Student: The target is a bacterial tRNA(adenine(34)) deaminase, or possibly one domain of it: MDEYDARLMERALGAARSAMQNGENPIGCILAVDGQVVAIGETRVARGGPACHGENSMIECLGHRIWSLASNAVLYSTLEPCLMCIGACVNAGITQIYYGMGAVDGGVYALNAINAGLTNKLIAHGPTAHFQVVKLFQEYLTISRNEGGIQYARSLLAFHGTKED

The starting design is a 66-residue minibinder: SEEERERLIDRIMELHKEILENIGAPAQWELEKNLFYAVLLKMSDEDLEELEEYLKKTLEIVKKVN

A model of the two together, with the target as the first chain:
Amino acid sequence: MDEYDARLMERALGAARSAMQNGENPIGCILAVDGQVVAIGETRVARGGPACHGENSMIECLGHRIWSLASNAVLYSTLEPCLMCIGACVNAGITQIYYGMGAVDGGVYALNAINAGLTNKLIAHGPTAHFQVVKLFQEYLTISRNEGGIQYARSLLAFHGTKED
Amino acid sequence: SEEERERLIDRIMELHKEILENIGAPAQWELEKNLFYAVLLKMSDEDLEELEEYLKKTLEIVKKVN
Repeated sequence: MDEYDARLMERALGAARSAMQNGENPIGCILAVDGQVVAIGETRVARGGPACHGENSMIECLGHRIWSLASNAVLYSTLEPCLMCIGACVNAGITQIYYGMGAVDGGVYALNAINAGLTNKLIAHGPTAHFQVVKLFQEYLTISRNEGGIQYARSLLAFHGTKED
Repeated sequence: SEEERERLIDRIMELHKEILENIGAPAQWELEKNLFYAVLLKMSDEDLEELEEYLKKTLEIVKKVN
């Protein structure tokens, strides 16, 4: 597994802030190869629907290019990927994930079962930026009027035993 | 037994569904449920028991805030 680079997580946090500015929950990701960002994803669930998680959308946007990138790529996500996005990562050939904070709907619990059937195992490591992600969700709760997004953010903070303010 | 394992899996499926409903992501259940079930079938009985307890605690927490 490539060594953790906090600067790459800062780029994912920047994408999360951009998602929040567009009315989404503050969730973002990047894909890096040899320490360089090659793709950026933002959640678009409020605008695009339930499949429009940043990881999934980024992989779709890369299209054919993912096949030449994935074997050396590391995904940095601000929030633990859900089971759907883990499946997309496996299908794309991505084998390395760092995540900033654990999620109520996170899929990392499934990796032992998934990896038993894989030649190239998917390795995920986190949390690496817990307090930074908490602050983003706290900020989101002060500015959002999206009931579904607020419901998610409240649940996430409660899951971690963290106050909304 | 096989019957006990099957009932445990059914309870876990319902817990996960309820959690997704309570966190404002009910549509995500429809996207994930078949993959989730396939993952549960591959898990050990010990891991399934641990997951059930974890999800019960998670559900109680998310219900309180919503």

Where do they meet?

Tutor: Everything we say about structures and outcomes comes from computation, with nothing measured. The binder has three helices. In helix 1, Ile23 nestles among target Val104, Asp105, Tyr152 and Ser155. Helix 2 runs across a largely hydrophobic surface that includes target Pro50, Leu83, Met84, Tyr109 and Ile114. Helix 3 lies mainly along target Ser155, Ala158 and Phe159. Each round mutates the baseline, meaning the best binder so far, and is compared with it.

Student: What does E32S do?

Tutor: It comes out far behind in the prediction. Binder Glu32, in helix 2, rests against target Leu83 and Met84, and with serine the binder cannot be placed reliably. Glutamate's carbon stem may supply packing that serine is too short to provide.

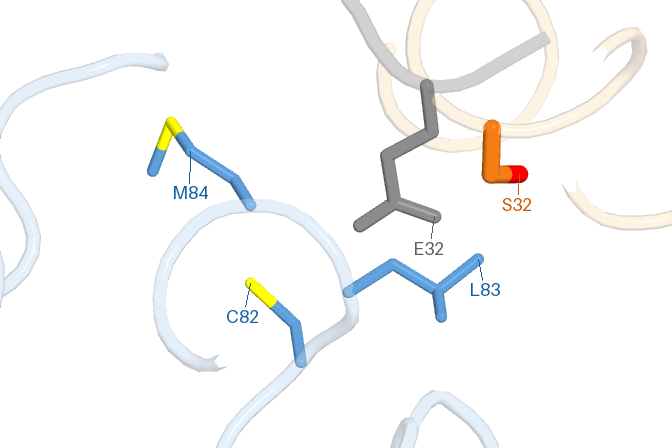
E32S beside target Cys82, Leu83 and Met84, with the old side chain gray, the new one orange and target residues blue. Each close-up shows one of several predicted models, with close polar atoms joined by dashes; the text goes by what most predictions agree on, which may be fewer bonds.

Student: And H16Q?

Tutor: The predicted effect is strongly negative, and the binder's position becomes uncertain. Its His16, in helix 1, has no consistent contact with the target, so the contacts don't explain this.

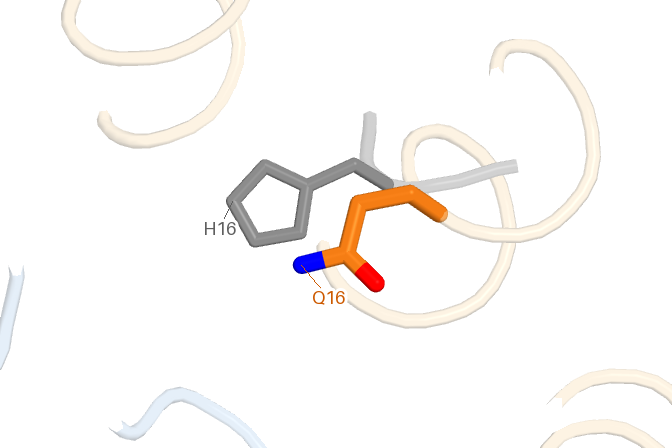
H16Q, with no target residue close enough to draw.

Student: How about I19N+I61M?

Tutor: The pair badly underperforms in silico. Binder Ile19, in helix 1, grazes target Val104, while Ile61, in helix 3, leans on target Ala158. The variant yields no trustworthy complex, and either mutation could be responsible.

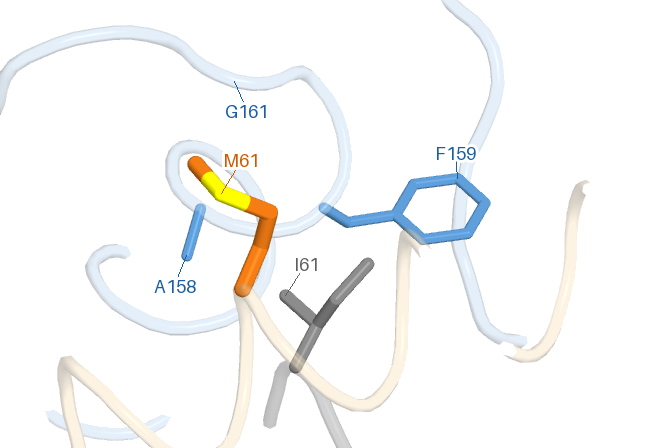
I61M near target Ala158, Phe159 and Gly161.

Student: What happens with I61T?

Tutor: It is far inferior by the score, with no dependable placement. Threonine keeps isoleucine's branching but is smaller and more polar, so it may cover target Ala158 less well.

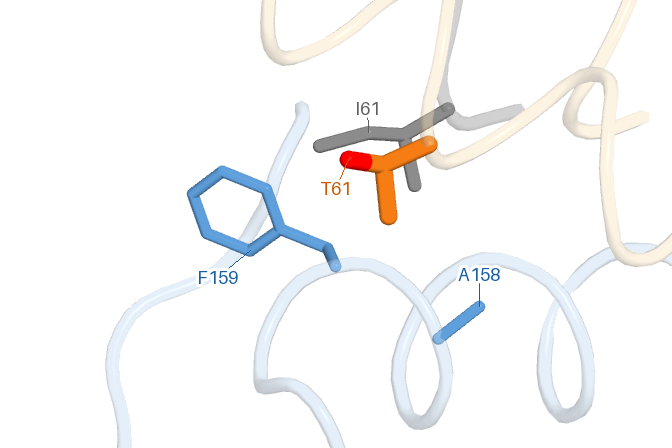
I61T near target Ala158 and Phe159.

Student: And L51Y+N66L?

Tutor: Together they are predicted to diminish binding sharply. Binder Leu51, in helix 3, meets target Tyr109, and the terminal Asn66 touches target Gln151 and hydrogen-bonds to Ser155. The variant has no clear docking position. Leucine's side chain cannot make that bond and tyrosine may crowd its neighbor, but the effects aren't separated.

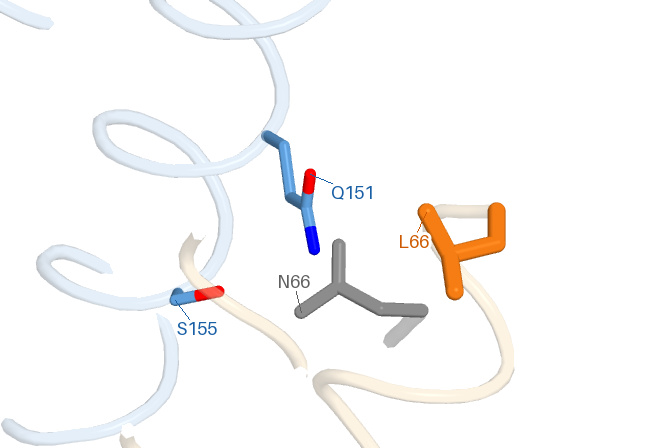
N66L beside target Gln151 and Ser155.

Student: What about L31R?

Tutor: It falls far behind in the prediction. Binder Leu31, in helix 2, sits against target Pro50, Ala51 and Met84, and arginine leaves the complex unresolved. A charged group probably suits this nonpolar patch poorly.

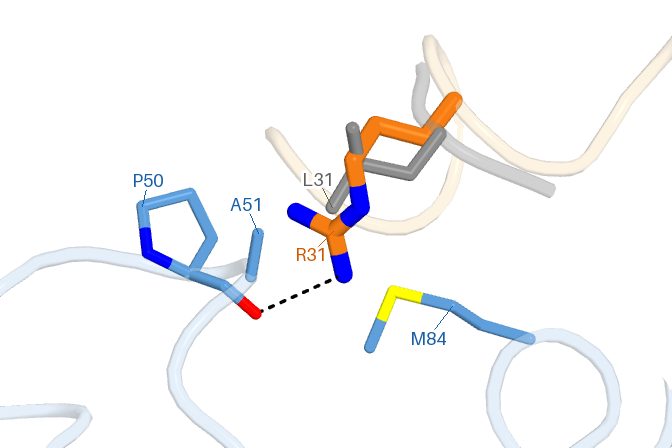
L31R with target Pro50, Ala51 and Met84.

Student: How does I61Y fare?

Tutor: It underperforms heavily in silico, again without a reliable arrangement. Tyrosine may be too bulky beside target Ala158. Taken with threonine, this suggests that binder position 61 prefers a medium-sized hydrophobic residue.

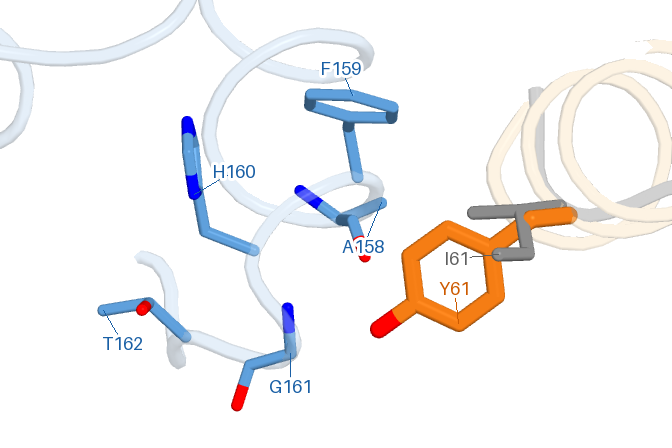
I61Y laid onto the earlier design's pose, near target Ala158, Phe159 and His160.

Student: And A27G+V65A?

Tutor: This pair comes out ahead in the prediction and becomes the baseline. Binder Ala27, in helix 2, rests on target Pro50, which glycine only brushes. Binder Val65, in helix 3, presses on target Ala158, whereas alanine lightly touches Arg154, Ser155 and Ala158. Smaller side chains might let the helices settle more comfortably, though neither mutation can be credited alone.

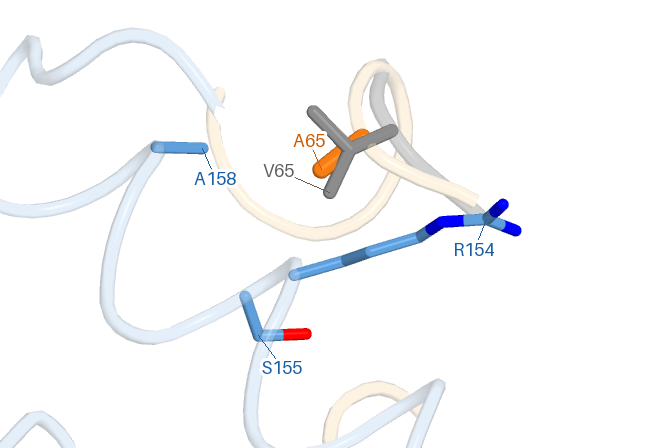
V65A beside target Arg154, Ser155 and Ala158.

Student: What does E21D change?

Tutor: The predicted effect is neutral, so the baseline stays. At this helix 1 position, both acidic residues make only glancing contact with target Gln151, and their length seems to matter little.

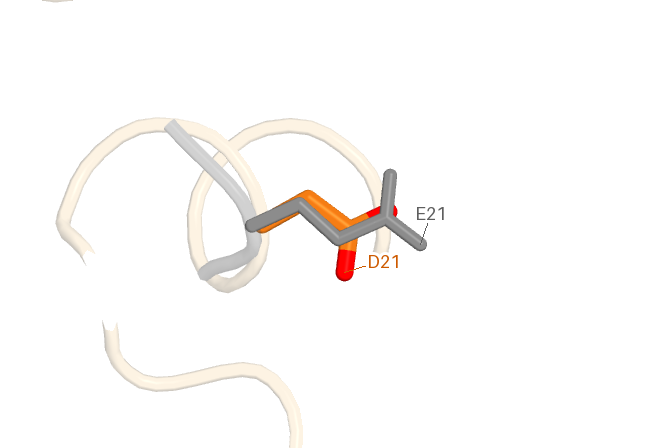
E21D, with no target residue near enough to show.

Student: And I12L?

Tutor: It is superior by the score and is carried forward. Neither residue at this helix 1 position steadily contacts the target. Elsewhere, binder Glu32 gains a hydrogen bond to the backbone of target Met84, and binder Asn66 regains contact with target Gln151. Leucine may act indirectly, by adjusting how the binder's helices fit together.

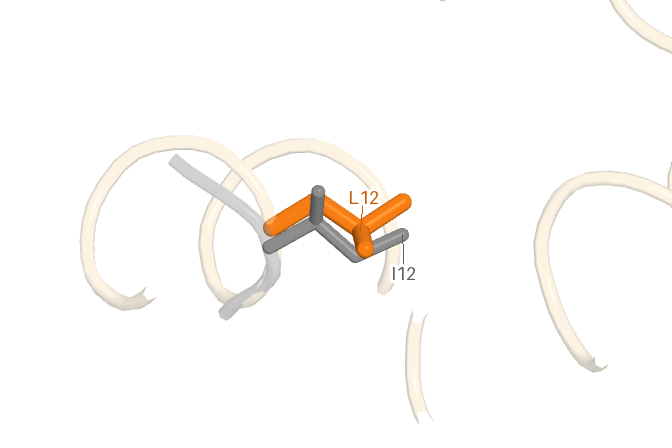
I12L, with no target residue within drawing range.

Student: What about L20I?

Tutor: The predicted effect is large and negative. Both residues, in helix 1, just skim target Asp105, but other contacts disappear: the hydrogen bond from binder Glu21's backbone to target Gln151, binder Gln28's contact with target Cys82, and binder Glu32's bond to target Met84. Branching nearer the backbone may shift the helices.

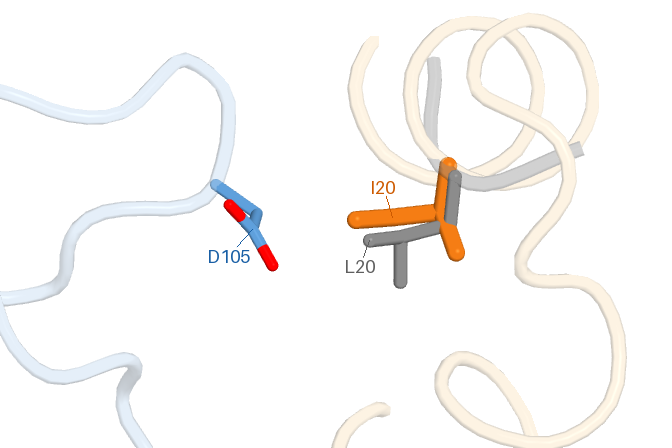
L20I beside target Asp105.

Student: How does I23T do?

Tutor: It is predicted to diminish binding greatly. Threonine retains binder Ile23's backbone hydrogen bond with target Tyr152 and its contacts with Val104 and Ser155, but loses the packing against Asp105 and Tyr152. Binder Glu21 also loses its bond to target Gln151, and binder Lys42 its contact with target Ala113. This pocket seems to need the fuller hydrophobic side chain.

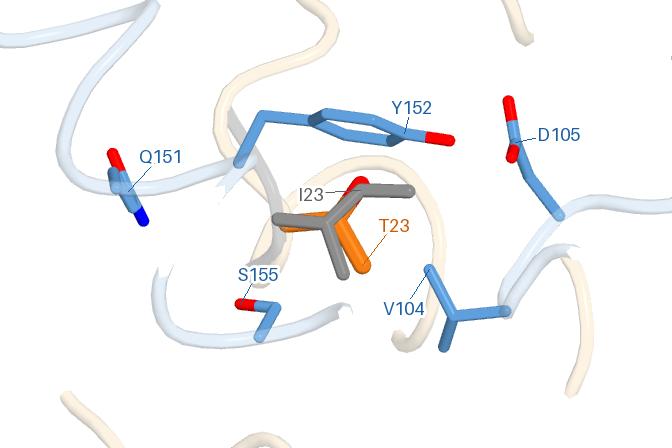
I23T among target Val104, Asp105, Gln151, Tyr152 and Ser155.

Student: And L55N?

Tutor: It outperforms the baseline in silico and replaces it. Neither leucine nor asparagine at this helix 3 position has a lasting target contact, so the interface offers no explanation.

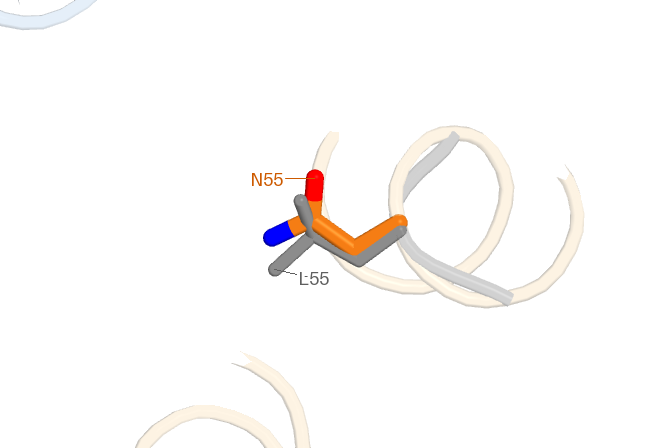
L55N, with no target residue close enough to appear.

Student: What comes of L20F+L31F?

Tutor: That variant is much inferior by the score. Binder Phe20 makes fuller contact with target Asp105 than leucine does, but binder Phe31 keeps only target Met84, giving up Pro50 and Ala51. Binder Gln28 loses its hold on target His53 and Cys82, and binder Glu32 its packing against Met84. The rings may displace helix 2, though neither is tested alone.

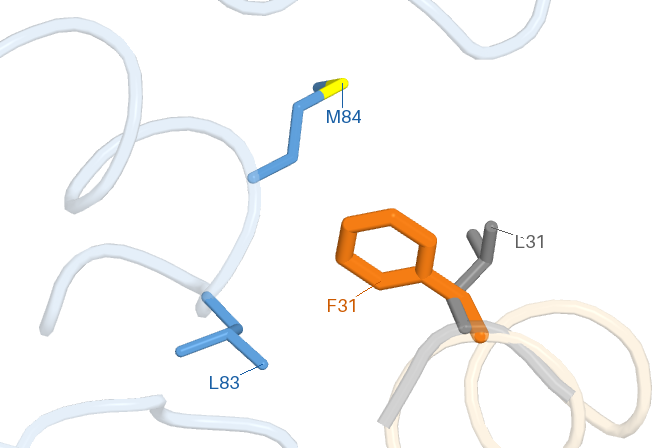
L31F near target Leu83 and Met84, with the old binder laid onto the new pose.

Student: And H16F?

Tutor: It comes out level in the prediction and isn't kept. In this baseline binder His16 grazes target Tyr109, while phenylalanine has no regular partner. Binder Gln28 gains target Pro50 but loses Cys82 and its hydrogen bond to Asp105. Given the glutamine result, position 16 may prefer a ring, although the baselines differ.

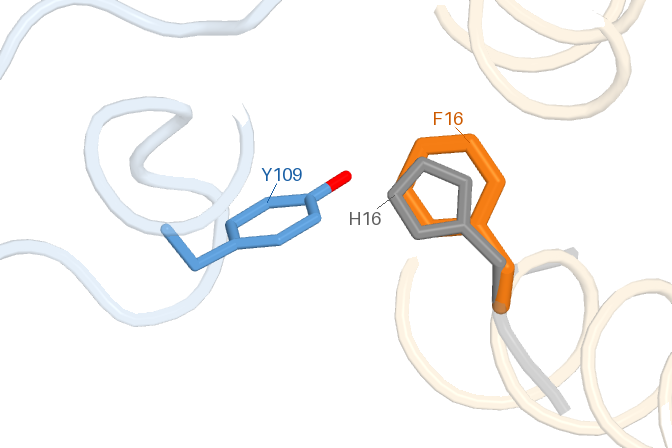
H16F near target Tyr109.

Student: What does Q28M do?

Tutor: By the score it is about equal, so glutamine stays. Binder Gln28, in helix 2, hydrogen-bonds to target His53 and Asp105 and touches Cys82. Methionine instead lies against target Pro50, His53 and Met84. Nonpolar packing apparently makes up for the lost bonds.

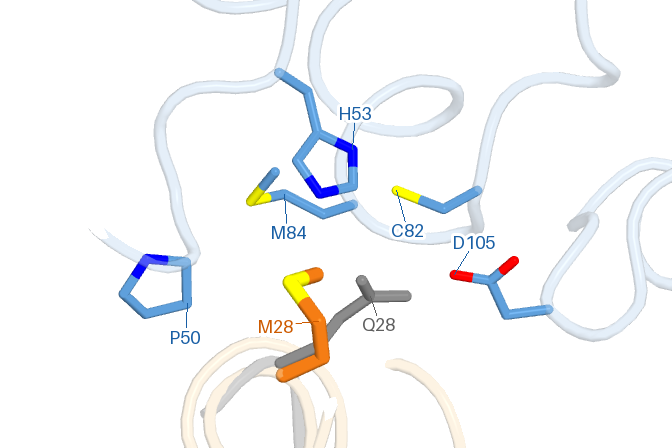
Q28M among target Pro50, His53, Cys82, Met84 and Asp105.

Student: How about L31M?

Tutor: Predicted binding is essentially unchanged, and leucine remains. Methionine holds target Met84 but not Pro50 or Ala51, and binder Val62 loses target Val104. Since Phe31 gives up the same two partners, that loss alone probably doesn't explain the L20F+L31F result. A flexible, uncharged chain seems acceptable here.

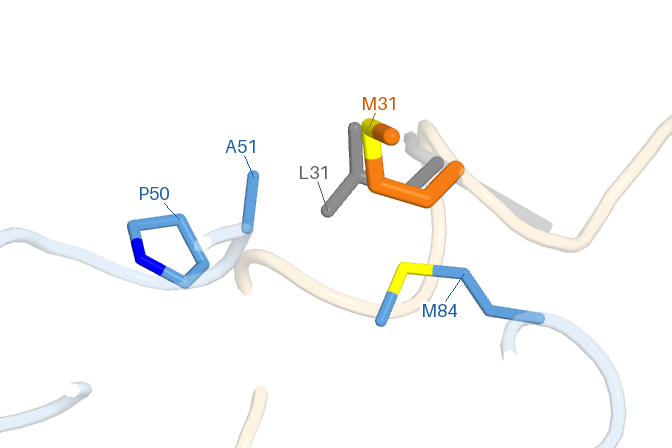
L31M beside target Pro50, Ala51 and Met84.

Student: And L35F?

Tutor: It performs on a par with the baseline in silico and isn't adopted. Binder Leu35, in helix 2, contacts target Leu83, and phenylalanine also reaches Gly87 and Ile114. However, binder Lys42 and Asn66 lose their packing against target Ala113 and Gln151, respectively, which may cancel the gain.

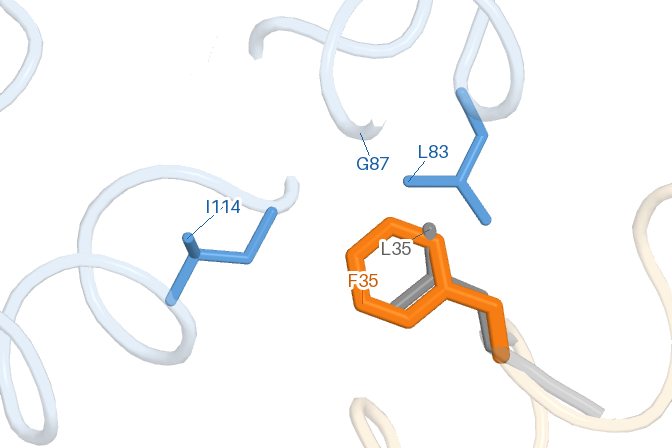
L35F with target Leu83, Gly87 and Ile114.

Student: What about Y54K?

Tutor: The predicted effect is negligible, and the baseline stands. Binder Tyr54, in helix 3, lies against target Phe159, while lysine finds no stable contact. The ring appears dispensable, perhaps because binder Thr58 also covers Phe159.

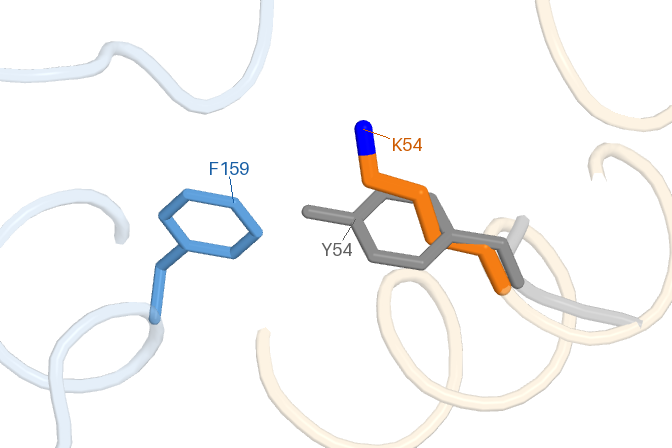
Y54K near target Phe159.

Student: Which design is best overall?

Tutor: The one carrying I12L+A27G+L55N+V65A. It comes out far ahead of the start in the prediction, with a confidently modelled interface: SEEERERLIDRLMELHKEILENIGAPGQWELEKNLFYAVLLKMSDEDLEELEEYNKKTLEIVKKAN

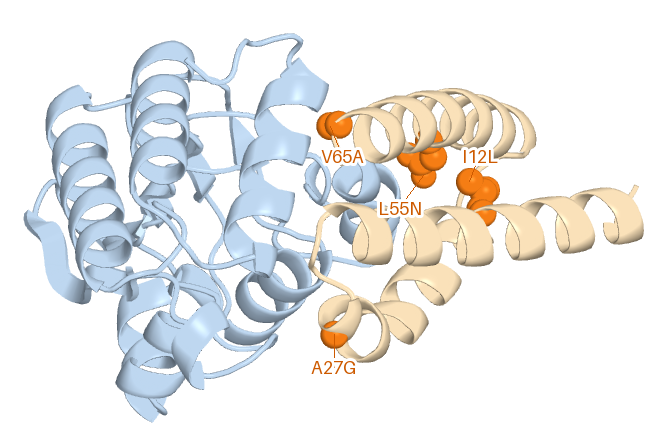
The whole final complex, with the target pale blue, the binder pale orange and side chains that differ from the start as orange spheres.

Student: So what does this target want from a binder?

Tutor: The predictions favor a mostly hydrophobic face supported by hydrogen bonds. In helix 1, they favor isoleucine at position 23, filling the pocket by target Val104 and Tyr152, while the backbone of binder residues 21 to 23 bonds to target Gln151 and Tyr152.

In helix 2, they favor leucine or methionine at 31 and glutamate's long side chain at 32, both against target Met84. Position 28 accepts glutamine's hydrogen bonds or methionine's packing, and 35 accepts leucine or phenylalanine. Binder Phe36 and Val39 extend the face toward target Tyr109 and Ile114, though neither is varied.

In helix 3, they favor isoleucine at 61 against target Ala158, with the nearby binder Asn66 bonding to target Ser155. Small residues at 27 and 65 are favored as a pair, and binder Leu12 and Asn55 help without steady target contact.

The predictions argue against serine at 32, threonine at 23 or 61, arginine at 31 and tyrosine at 61. They also disfavor glutamine at 16 and isoleucine at 20, so even positions that hardly meet the target need care.